# Side-chain replacements in a minibinder for a STAS/SEC14 domain-containing protein

A binder for this site on a STAS/SEC14 domain-containing protein from Hymenobacteraceae had to cover greasy side chains without stranding the polar groups among them. Helices exposed isoleucine, phenylalanine and methionine near glutamine and glutamate, while glycine-containing loops offered mainly backbone.

Target sequence: MLAQEQSTVLQFGQASLRLVYDAKNGWIYGDWIGVHSLNSIQKGMNTLLEWIQQTGASKYLSDNTNIVGGWNTANEWLADVWTPLAVDAGMRYVAHVLAPGIFGQMSMEALEPQINNMVTLQLFDSIEDAQHWLSEQ

Starting sequence of the 65-residue, three-helix binder: MSDLLEKYDLEEELERFEKYLKAFEEFLKDGDDGNEEDIKELKFQAFEYLRVIIKLFLLKYKFFQ

The predicted pose of the binder on its target:
Amino acid sequence: MLAQEQSTVLQFGQASLRLVYDAKNGWIYGDWIGVHSLNSIQKGMNTLLEWIQQTGASKYLSDNTNIVGGWNTANEWLADVWTPLAVDAGMRYVAHVLAPGIFGQMSMEALEPQINNMVTLQLFDSIEDAQHWLSEQ
Amino acid sequence: MSDLLEKYDLEEELERFEKYLKAFEEFLKDGDDGNEEDIKELKFQAFEYLRVIIKLFLLKYKFFQ
């Protein structure tokens, strides 16, 4: 999987996650679409972890532009279980494009202080700004 | 949350809530309830969404009175 662009779509009913390994920029892009549950988040994030392990990518671009609702129920697992494993696999930088609306933003505001000591995390209102920042890390 | 009306618009959040409810309804229609915990969590989120909508409504109309 190293050195070549790869793309997949994980489908969870009406919700999905599109993962792209952007070999040119050296990051993994996640496009979270629709309403996600703890179960769909865990499945999506565990596939992402596999990609981090296989590619050695230190940079993740998390896109919540198309997410509906929040994910606050997943925050404990993300902070306590997933993020330590991802850091162990080499993840260092996360650019997060904020969801529109209050629930997605509240979920990220609750998560950020729990993981900010493990990764360098930056929040953005636009994917263009997120890509620019991430390319400089 | 004292700045809610400066950051969030009631009508926009109502539209997002309606989108959320439609997505939840479609989740239930698929007939694949392989995860009852997902249904429970989506119901809980719907209640929390409603609470936020009510708060935005009350804030918007308190200043108008």
């Amino acid at each position: 999987m190293l050195a070549q662009e790869q793309s997949t779509v994980l489908q969870f009913g009406q919700a999905s996650l599109r993962l792209v390994y952007d070999a040119k920029n050296g990051w993994i892009y996640g496009d979270w679409i629709g309403v996600h549950s703890l179960n769909s988040i865990q499945k999506g994030m565990n596939t992402l972890l596999e990609w981090i392990q296989q590619t050695g990518a230190s940079k993740y671009l998390s896109d919540n532009t198309n997410i509906v609702g929040g994910w606050n129920t997943a925050n404990e697992w993300l902070a306590d279980v997933w993020t330590p494993l991802a850091v162990d696999a080499g993840m260092r930088y996360v650019a997060h494009v904020l969801a529109p609306g209050i629930f997605g933003q509240m979920s990220m505001e609750a998560l950020e202080p729990q993981i900010n000591n493990m990764v360098t995390l930056q929040l953005f209102d636009s994917i263009e700004d997120a890509q620019h920042w991430l390319s400089e890390q | 949350m004292s700045d809610l009306l400066e950051k969030y618009d009631l009508e926009e959040e109502l539209e997002r809530f309606e989108k959320y409810l439609k997505a939840f309804e479609e989740f239930l229609k698929d007939g694949d309830d392989g995860n009852e915990e997902d249904i429970k969590e989506l119901k809980f989120q719907a209640f929390e969404y409603l609470r936020v909508i009510i708060k935005l409504f009350l804030l918007k109309y308190k200043f108008f009175q």

All structures were computed, and every effect was inferred by comparing predicted interfaces, without measurement. Each candidate was built on the template, the best design so far, and compared with it. Replaced residues always belonged to the binder.

## Aspartate in place of Arg16

Aspartate in place of Arg16 was expected to weaken binding. From helix 2, the arginine had rested against target Pro100 and Gly101, whereas this candidate could not be placed with confidence. A shorter side chain, adding negative charge one turn from binder Glu13, may have suited these surroundings poorly. The starting design remained the template.

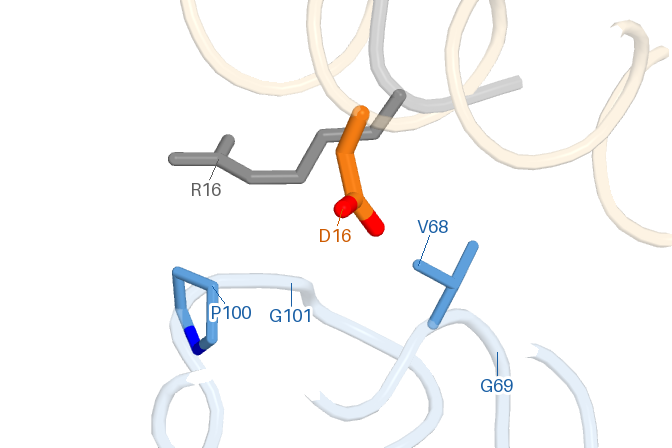
Aspartate (new, orange) in place of Arg16 (old, gray), with target Val68, Gly69, Pro100 and Gly101 in blue. In every panel, a dashed line is a polar contact in that particular model; the text follows the consensus of the predictions, so the two can differ.

## Leucine in place of Met1, histidine in place of Asp3, phenylalanine in place of Tyr8

Introducing these replacements was predicted to raise binding. The N-terminal Met1 and helix 1's Asp3 had lacked steady partners; now leucine met target Met106 and histidine hydrogen-bonded to target Glu109. In the following loop, phenylalanine gave up tyrosine's hydrogen bond to target Gln105 but packed against Gly101, Ile102 and Gln105. Binder Lys7 traded its salt bridge with target Glu109 for a hydrogen bond to Gln105.

Broader nonpolar contact and removal of an acid near Glu109 were plausible benefits, though inseparable here. This candidate became the template.

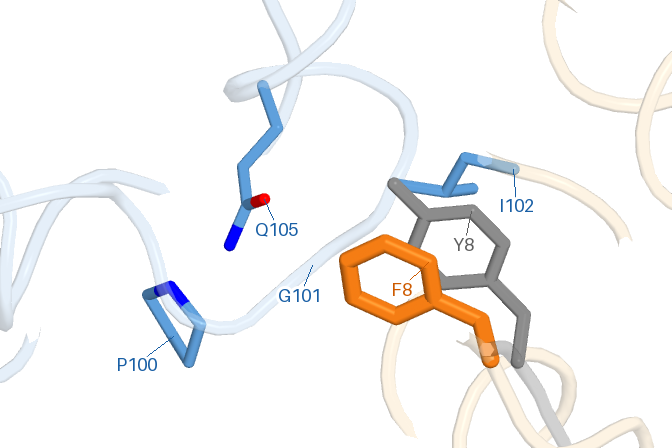
Phenylalanine in place of Tyr8, beside target Pro100, Gly101, Ile102 and Gln105.

## Leucine in place of Phe8, leucine in place of Arg16, threonine in place of Asp38

Predicted binding strength for this variant was lower than for the template. Leu8 retained only target Ile102, Leu16 lost arginine's hydrogen bond to the target Pro100 backbone, and Thr38, in helix 3, lost aspartate's bond to target Ser37. Any of these losses could have mattered.

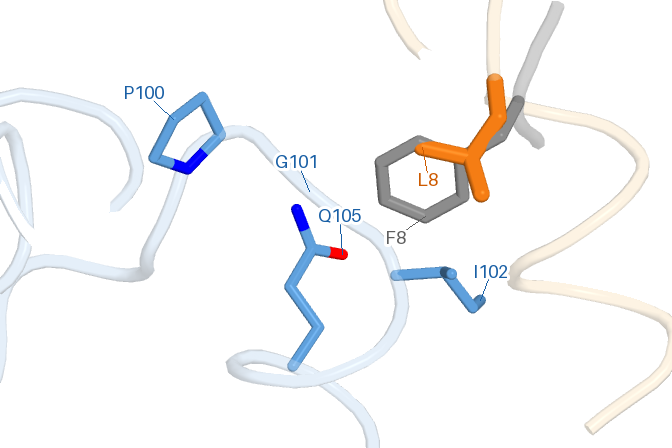
Leucine in place of Phe8, with target Pro100, Gly101, Ile102 and Gln105.

## Phenylalanine in place of Tyr20

The modelled complex bearing phenylalanine in place of Tyr20 was likely no different in strength from the template's. This helix 2 ring stayed on target Val35 but left Val68 and Gly69, suggesting that the hydroxyl and its extra reach contributed little. Tyrosine was retained.

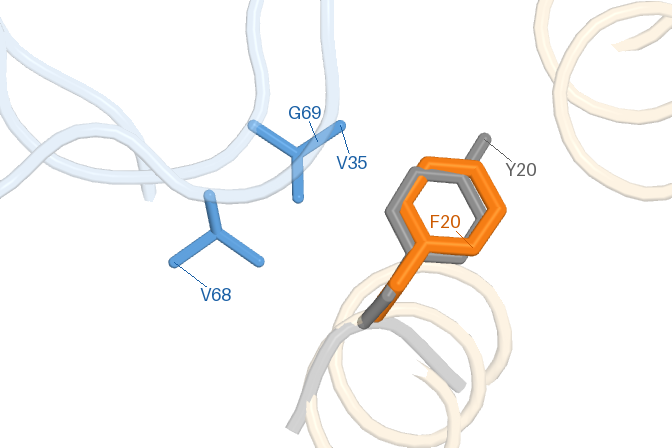
Phenylalanine in place of Tyr20, near target Val35, Val68 and Gly69.

## Aspartate in place of Arg16

Carrying aspartate in place of Arg16, the current template was predicted to become a weaker binder. Arginine had packed against target Pro100 and Gly101 and bonded to the Pro100 backbone. Aspartate, which cannot donate a hydrogen bond to a carbonyl, only grazed target Val68 and Gly101, apparently finding no substitute partner.

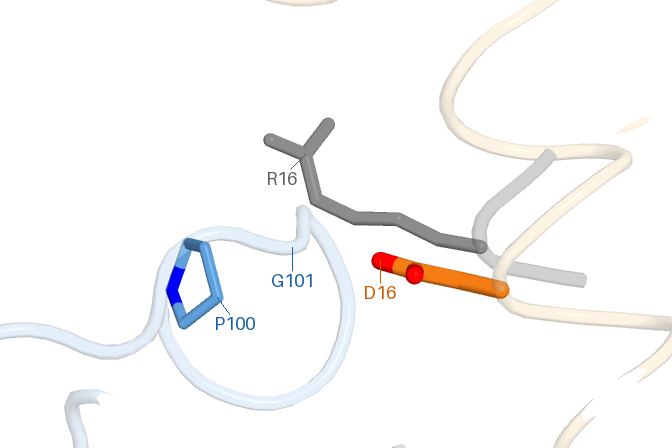
Aspartate in place of Arg16, beside target Pro100 and Gly101.

## Tyrosine in place of His3, glutamine in place of Arg16, asparagine in place of Glu41

Carrying these replacements, the computed complex appeared less stable than the template's. Tyr3 preserved the hydrogen bond to target Glu109, but Gln16 lost the bond to Pro100. In helix 3, Glu41 had touched target Ser37 and bonded to Thr73 and the Leu38 backbone; the shorter asparagine merely touched Thr73. The lost hydrogen bonds offered a possible explanation.

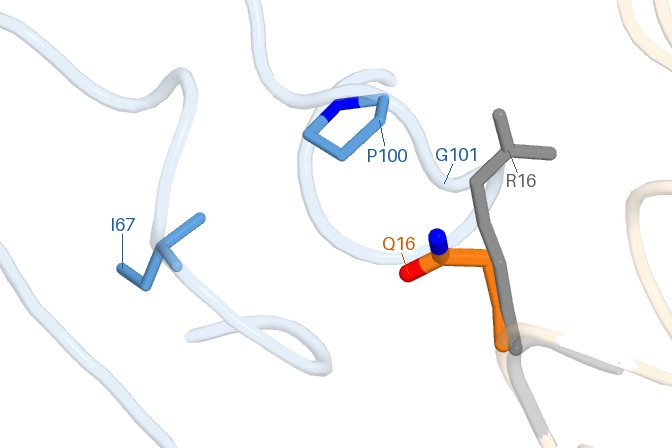
Glutamine in place of Arg16, with target Ile67, Pro100 and Gly101.

## Serine in place of Lys7

Serine in place of Lys7 was expected to weaken binding. Serine seemed too short to reach from helix 1 to target Gln105, lysine's hydrogen-bond partner. Binder Leu1 and Phe8 also lost contacts, suggesting a looser N-terminal segment.

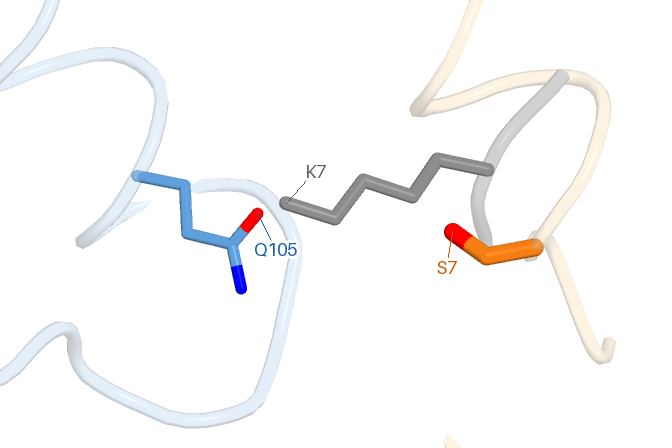
Serine in place of Lys7, opposite target Gln105.

## Glycine in place of Glu13

Introducing glycine in place of Glu13 was predicted to lower binding. Glutamate had lain against target Gly101 and Ile102 and bonded to the Ile102 backbone, while glycine only skimmed Phe103. Removing the side chain probably cost packing, and glycine's flexibility may have destabilized helix 2.

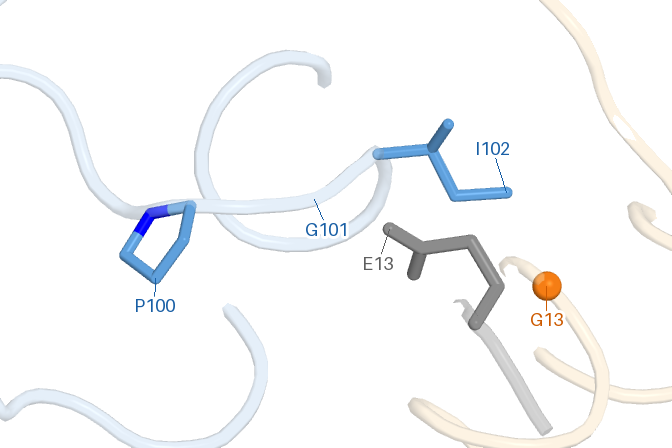
Glycine in place of Glu13, near target Pro100, Gly101 and Ile102.

## Arginine in place of Glu13, isoleucine in place of Arg16, arginine in place of Lys19

Predicted binding strength for this helix 2 variant was far below the template's. Glu13 and Arg16 had both bonded to the backbone around target Gly101, whereas Lys19 had scarcely reached target Val68. Disturbing both bonds may have been costly, but no reliable arrangement emerged from which to judge.

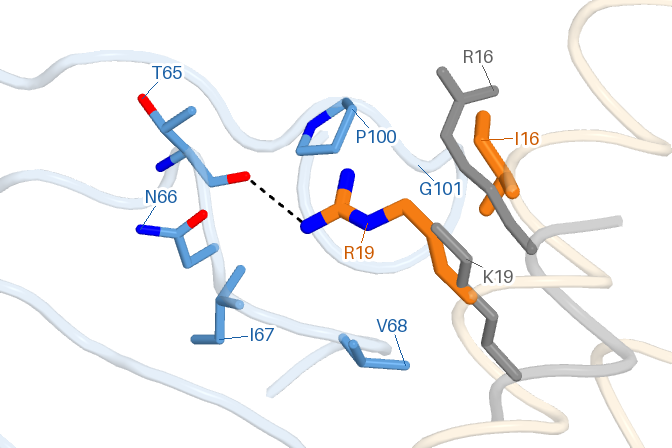
Isoleucine in place of Arg16 and arginine in place of Lys19, with target Thr65 to Val68, Pro100 and Gly101.

## Methionine in place of Leu4

The modelled complex bearing methionine in place of Leu4 was likely looser than the template's. From helix 1, leucine had spanned target Ile102, Gln105, Met106 and Glu109. Methionine lost Ile102, and binder Leu1 and Phe8 also shed contacts. Leucine's shape apparently fitted better than a flexible, unbranched chain.

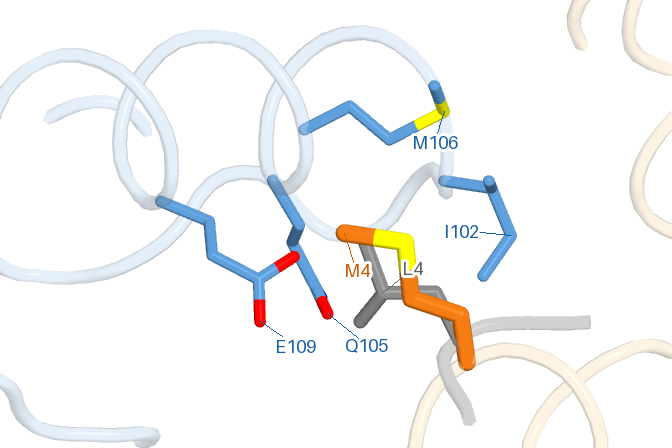
Methionine in place of Leu4, against target Ile102, Gln105, Met106 and Glu109.

## Valine in place of Leu4, histidine in place of Phe8, serine in place of Glu41

Carrying these replacements, the candidate was predicted to be a much weaker binder than the template. The smaller Val4 reached only target Ile102. His8 gained a backbone hydrogen bond to target Pro100 but left Gln105, and Ser41 kept only its bond to target Thr73. New polar contacts apparently could not offset the lost coverage.

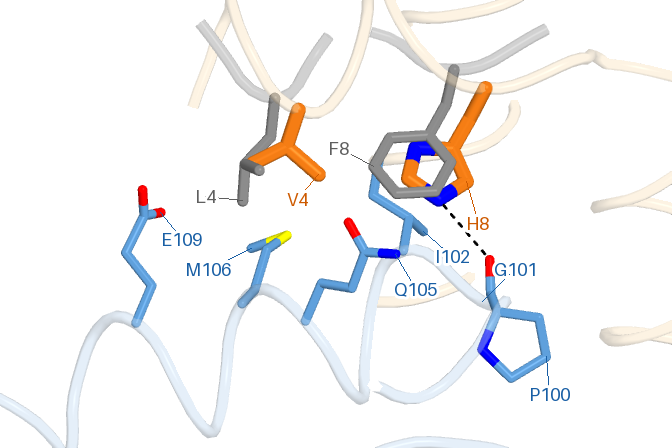
Histidine in place of Phe8 and valine in place of Leu4, with target Pro100 to Ile102, Gln105, Met106 and Glu109.

## Phenylalanine in place of Leu5

Carrying phenylalanine in place of Leu5, the computed complex appeared more stable than the template's. Leucine had hardly reached target Ile102 from helix 1, but the larger ring packed against it, probably burying more nonpolar surface. Binder Phe44, Val52 and Leu56 also gained contacts with target Thr73, Phe103 and Ile102, respectively. This candidate became the template.

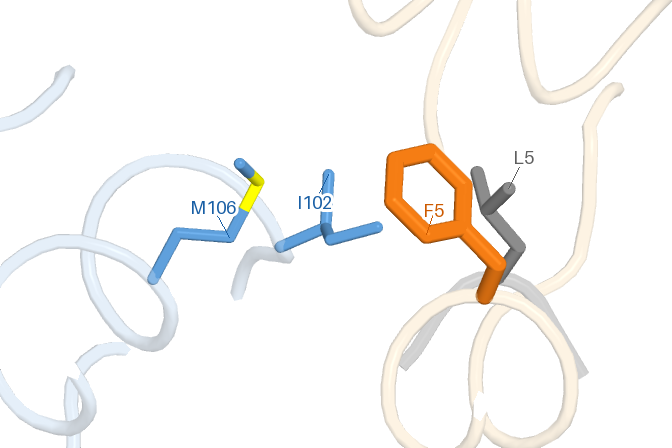
Phenylalanine in place of Leu5, beside target Ile102 and Met106.

## Isoleucine in place of Glu13, phenylalanine in place of Leu42, valine in place of Gln45

These replacements were expected to weaken binding greatly. Glu13 had bonded to the target Ile102 backbone; in helix 3, Leu42 had touched target Ser37 and Gln45 had bonded to Thr73. Neither isoleucine nor valine could form side-chain hydrogen bonds, but the candidate's placement was too uncertain to identify a cause.

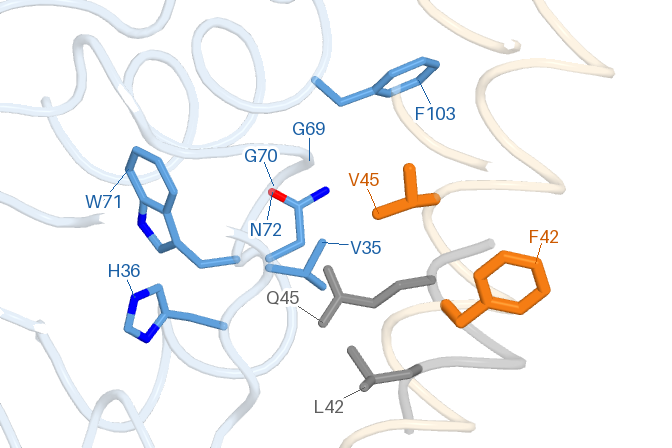
Valine in place of Gln45 and phenylalanine in place of Leu42, with target Val35, His36, Gly69 to Asn72 and Phe103.

## Glutamine in place of Leu4, asparagine in place of Lys19, arginine in place of Gln45

Introducing these replacements was predicted to lower binding sharply. Gln4 exchanged leucine's broad packing for a hydrogen bond to target Glu109, while position 19 remained marginal. Arg45 bonded to the target His36 and Gly70 backbones instead of Thr73. Lost hydrophobic contact at position 4 was a plausible contributor.

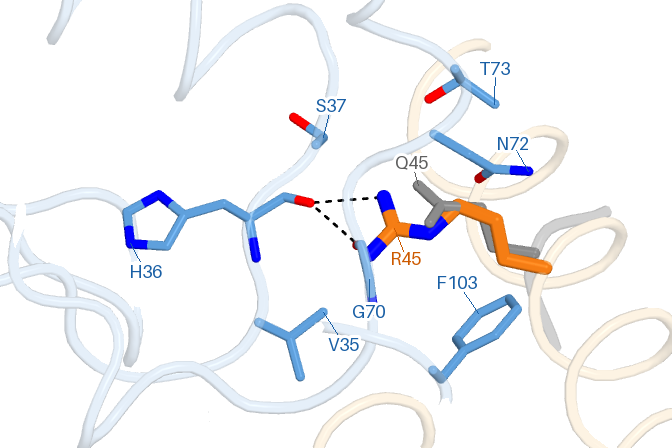
Arginine in place of Gln45, among target Val35 to Ser37, Gly70, Asn72, Thr73 and Phe103.

## Arginine in place of Phe8, Gln45 and Glu48

Predicted binding strength for the triple-arginine variant was far below the template's. Arg8 bonded to target Pro100 and Gln105, Arg45 again bonded to target His36 and Gly70, and Arg48, in helix 3, stayed on target Phe103. However, binder Lys7 and Arg16 lost their bonds to Gln105 and Pro100. The arginines may have displaced existing partners while carrying charge that was costly to bury.

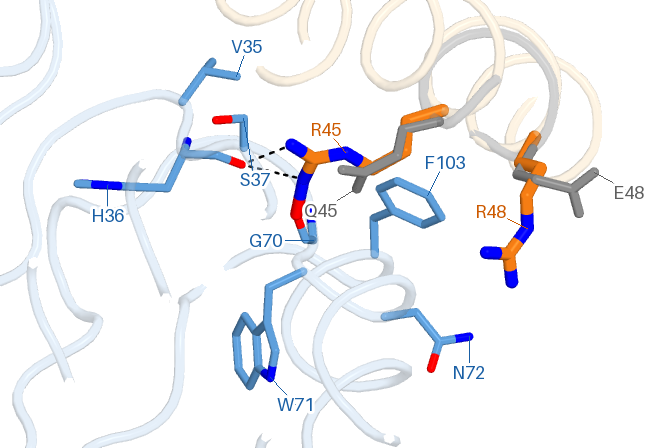
Arginines in place of Gln45 and Glu48, with target Val35 to Ser37, Gly70 to Asn72 and Phe103.

## Phenylalanine in place of Glu48

The modelled complex bearing phenylalanine in place of Glu48 was likely looser than the template's. The ring kept glutamate's contact with target Phe103 and added Met106, although binder Val52 left Phe103. These contacts did not clearly explain the decline.

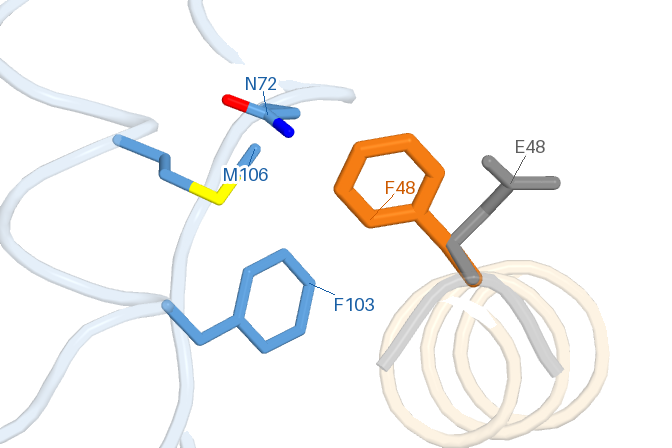
Phenylalanine in place of Glu48, near target Asn72, Phe103 and Met106.

## Aspartate in place of Arg16

Carrying aspartate in place of Arg16, the Phe5-containing template was predicted to become a much weaker binder. Aspartate lost arginine's backbone bond and barely brushed target Pro100 and Gly101. Binder Leu1, Val52 and Leu56 also lost contacts, suggesting a disturbance well beyond helix 2.

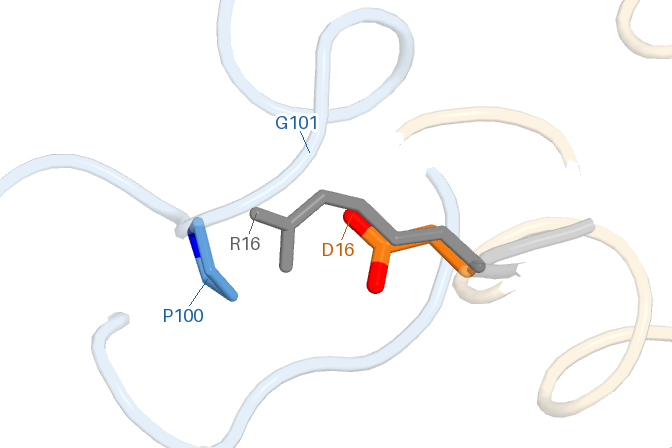
Aspartate in place of Arg16, facing target Pro100 and Gly101.

## Isoleucine in place of Glu13, aspartate in place of Arg16, methionine in place of Val52

Carrying these replacements, the computed complex appeared more stable than the template's. Ile13 packed against target Ile102 without glutamate's backbone bond, while Asp16 now bonded to the backbones of Ile102 and Phe103. In helix 3, Met52 kept target Phe103 and Met106 but left Ile102. Binder Phe17 gained contact with Phe103, and binder Tyr49 bonded to the target Gly70 backbone.

Backbone NH groups at the start of a helix suit a carboxylate. Glu13 may previously have occupied this site and repelled Asp16, which would explain why aspartate alone had fared poorly. Individual contributions were not separated, and all three replacements entered the template.

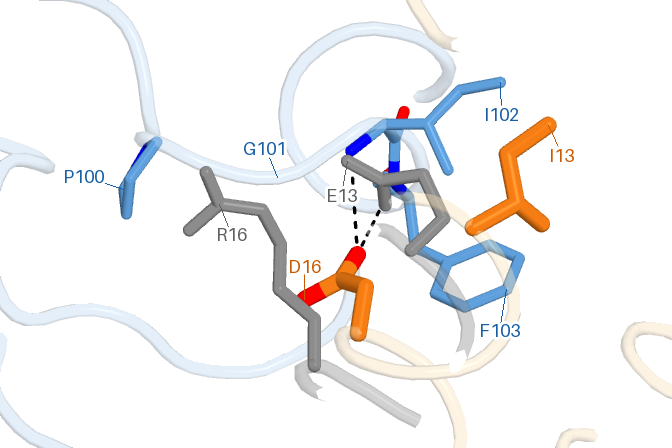
Aspartate in place of Arg16 and isoleucine in place of Glu13, with target Pro100, Gly101, Ile102 and Phe103.

## Phenylalanine in place of Leu42

Phenylalanine in place of Leu42 was expected to leave binding about as it was. The ring kept leucine's contact with target Val35 and added His36 and Ser37, so extra contact with this loop apparently brought little. Leucine was retained.

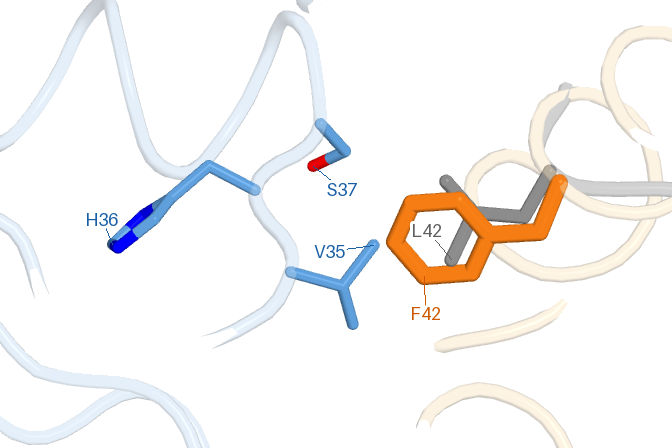
Phenylalanine in place of Leu42, beside target Val35, His36 and Ser37.

## The final design and what the target favored

The best design carried Leu1, His3, Phe5, Phe8, Ile13, Asp16 and Met52. Its interface was modelled confidently, and its predicted binding far exceeded that of the starting design.

Final sequence: LSHLFEKFDLEEILEDFEKYLKAFEEFLKDGDDGNEEDIKELKFQAFEYLRMIIKLFLLKYKFFQ

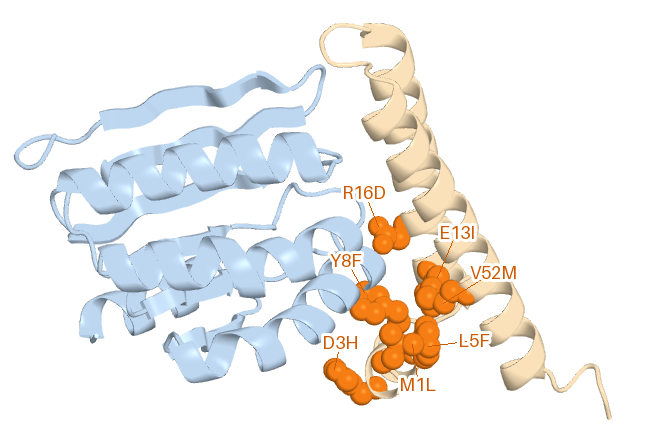
The final complex, with the target pale blue, the binder pale orange and side chains differing from the start as orange spheres.

The predictions favored hydrophobic cover over target Ile102, Phe103 and Met106. Binder Leu4 and Phe5 had direct support from single replacements, and Phe8, Ile13, Phe17, Tyr49 and Met52 completed the patch. They also favored a single carboxylate at the target Ile102 backbone, supplied by Glu13 or, in the best design, by Asp16 alongside Ile13 and Met52.

Around this patch, the favored designs kept hydrogen-bonding side chains: binder His3 for target Glu109, Lys7 for Gln105, Asp38 for Ser37, and Glu41 for Leu38 and Thr73. Near target Val35, binder positions 20 and 42 tolerated phenylalanine without gain.

The predictions disfavored shortening Lys7, glycine at 13, methionine at 4, phenylalanine at 48, and Asp16 beside Glu13. With less certainty, because these were tried only in combination, they also argued against smaller or polar residues at 4 and 8, shortening Glu41, and replacing Gln45 with valine or arginine.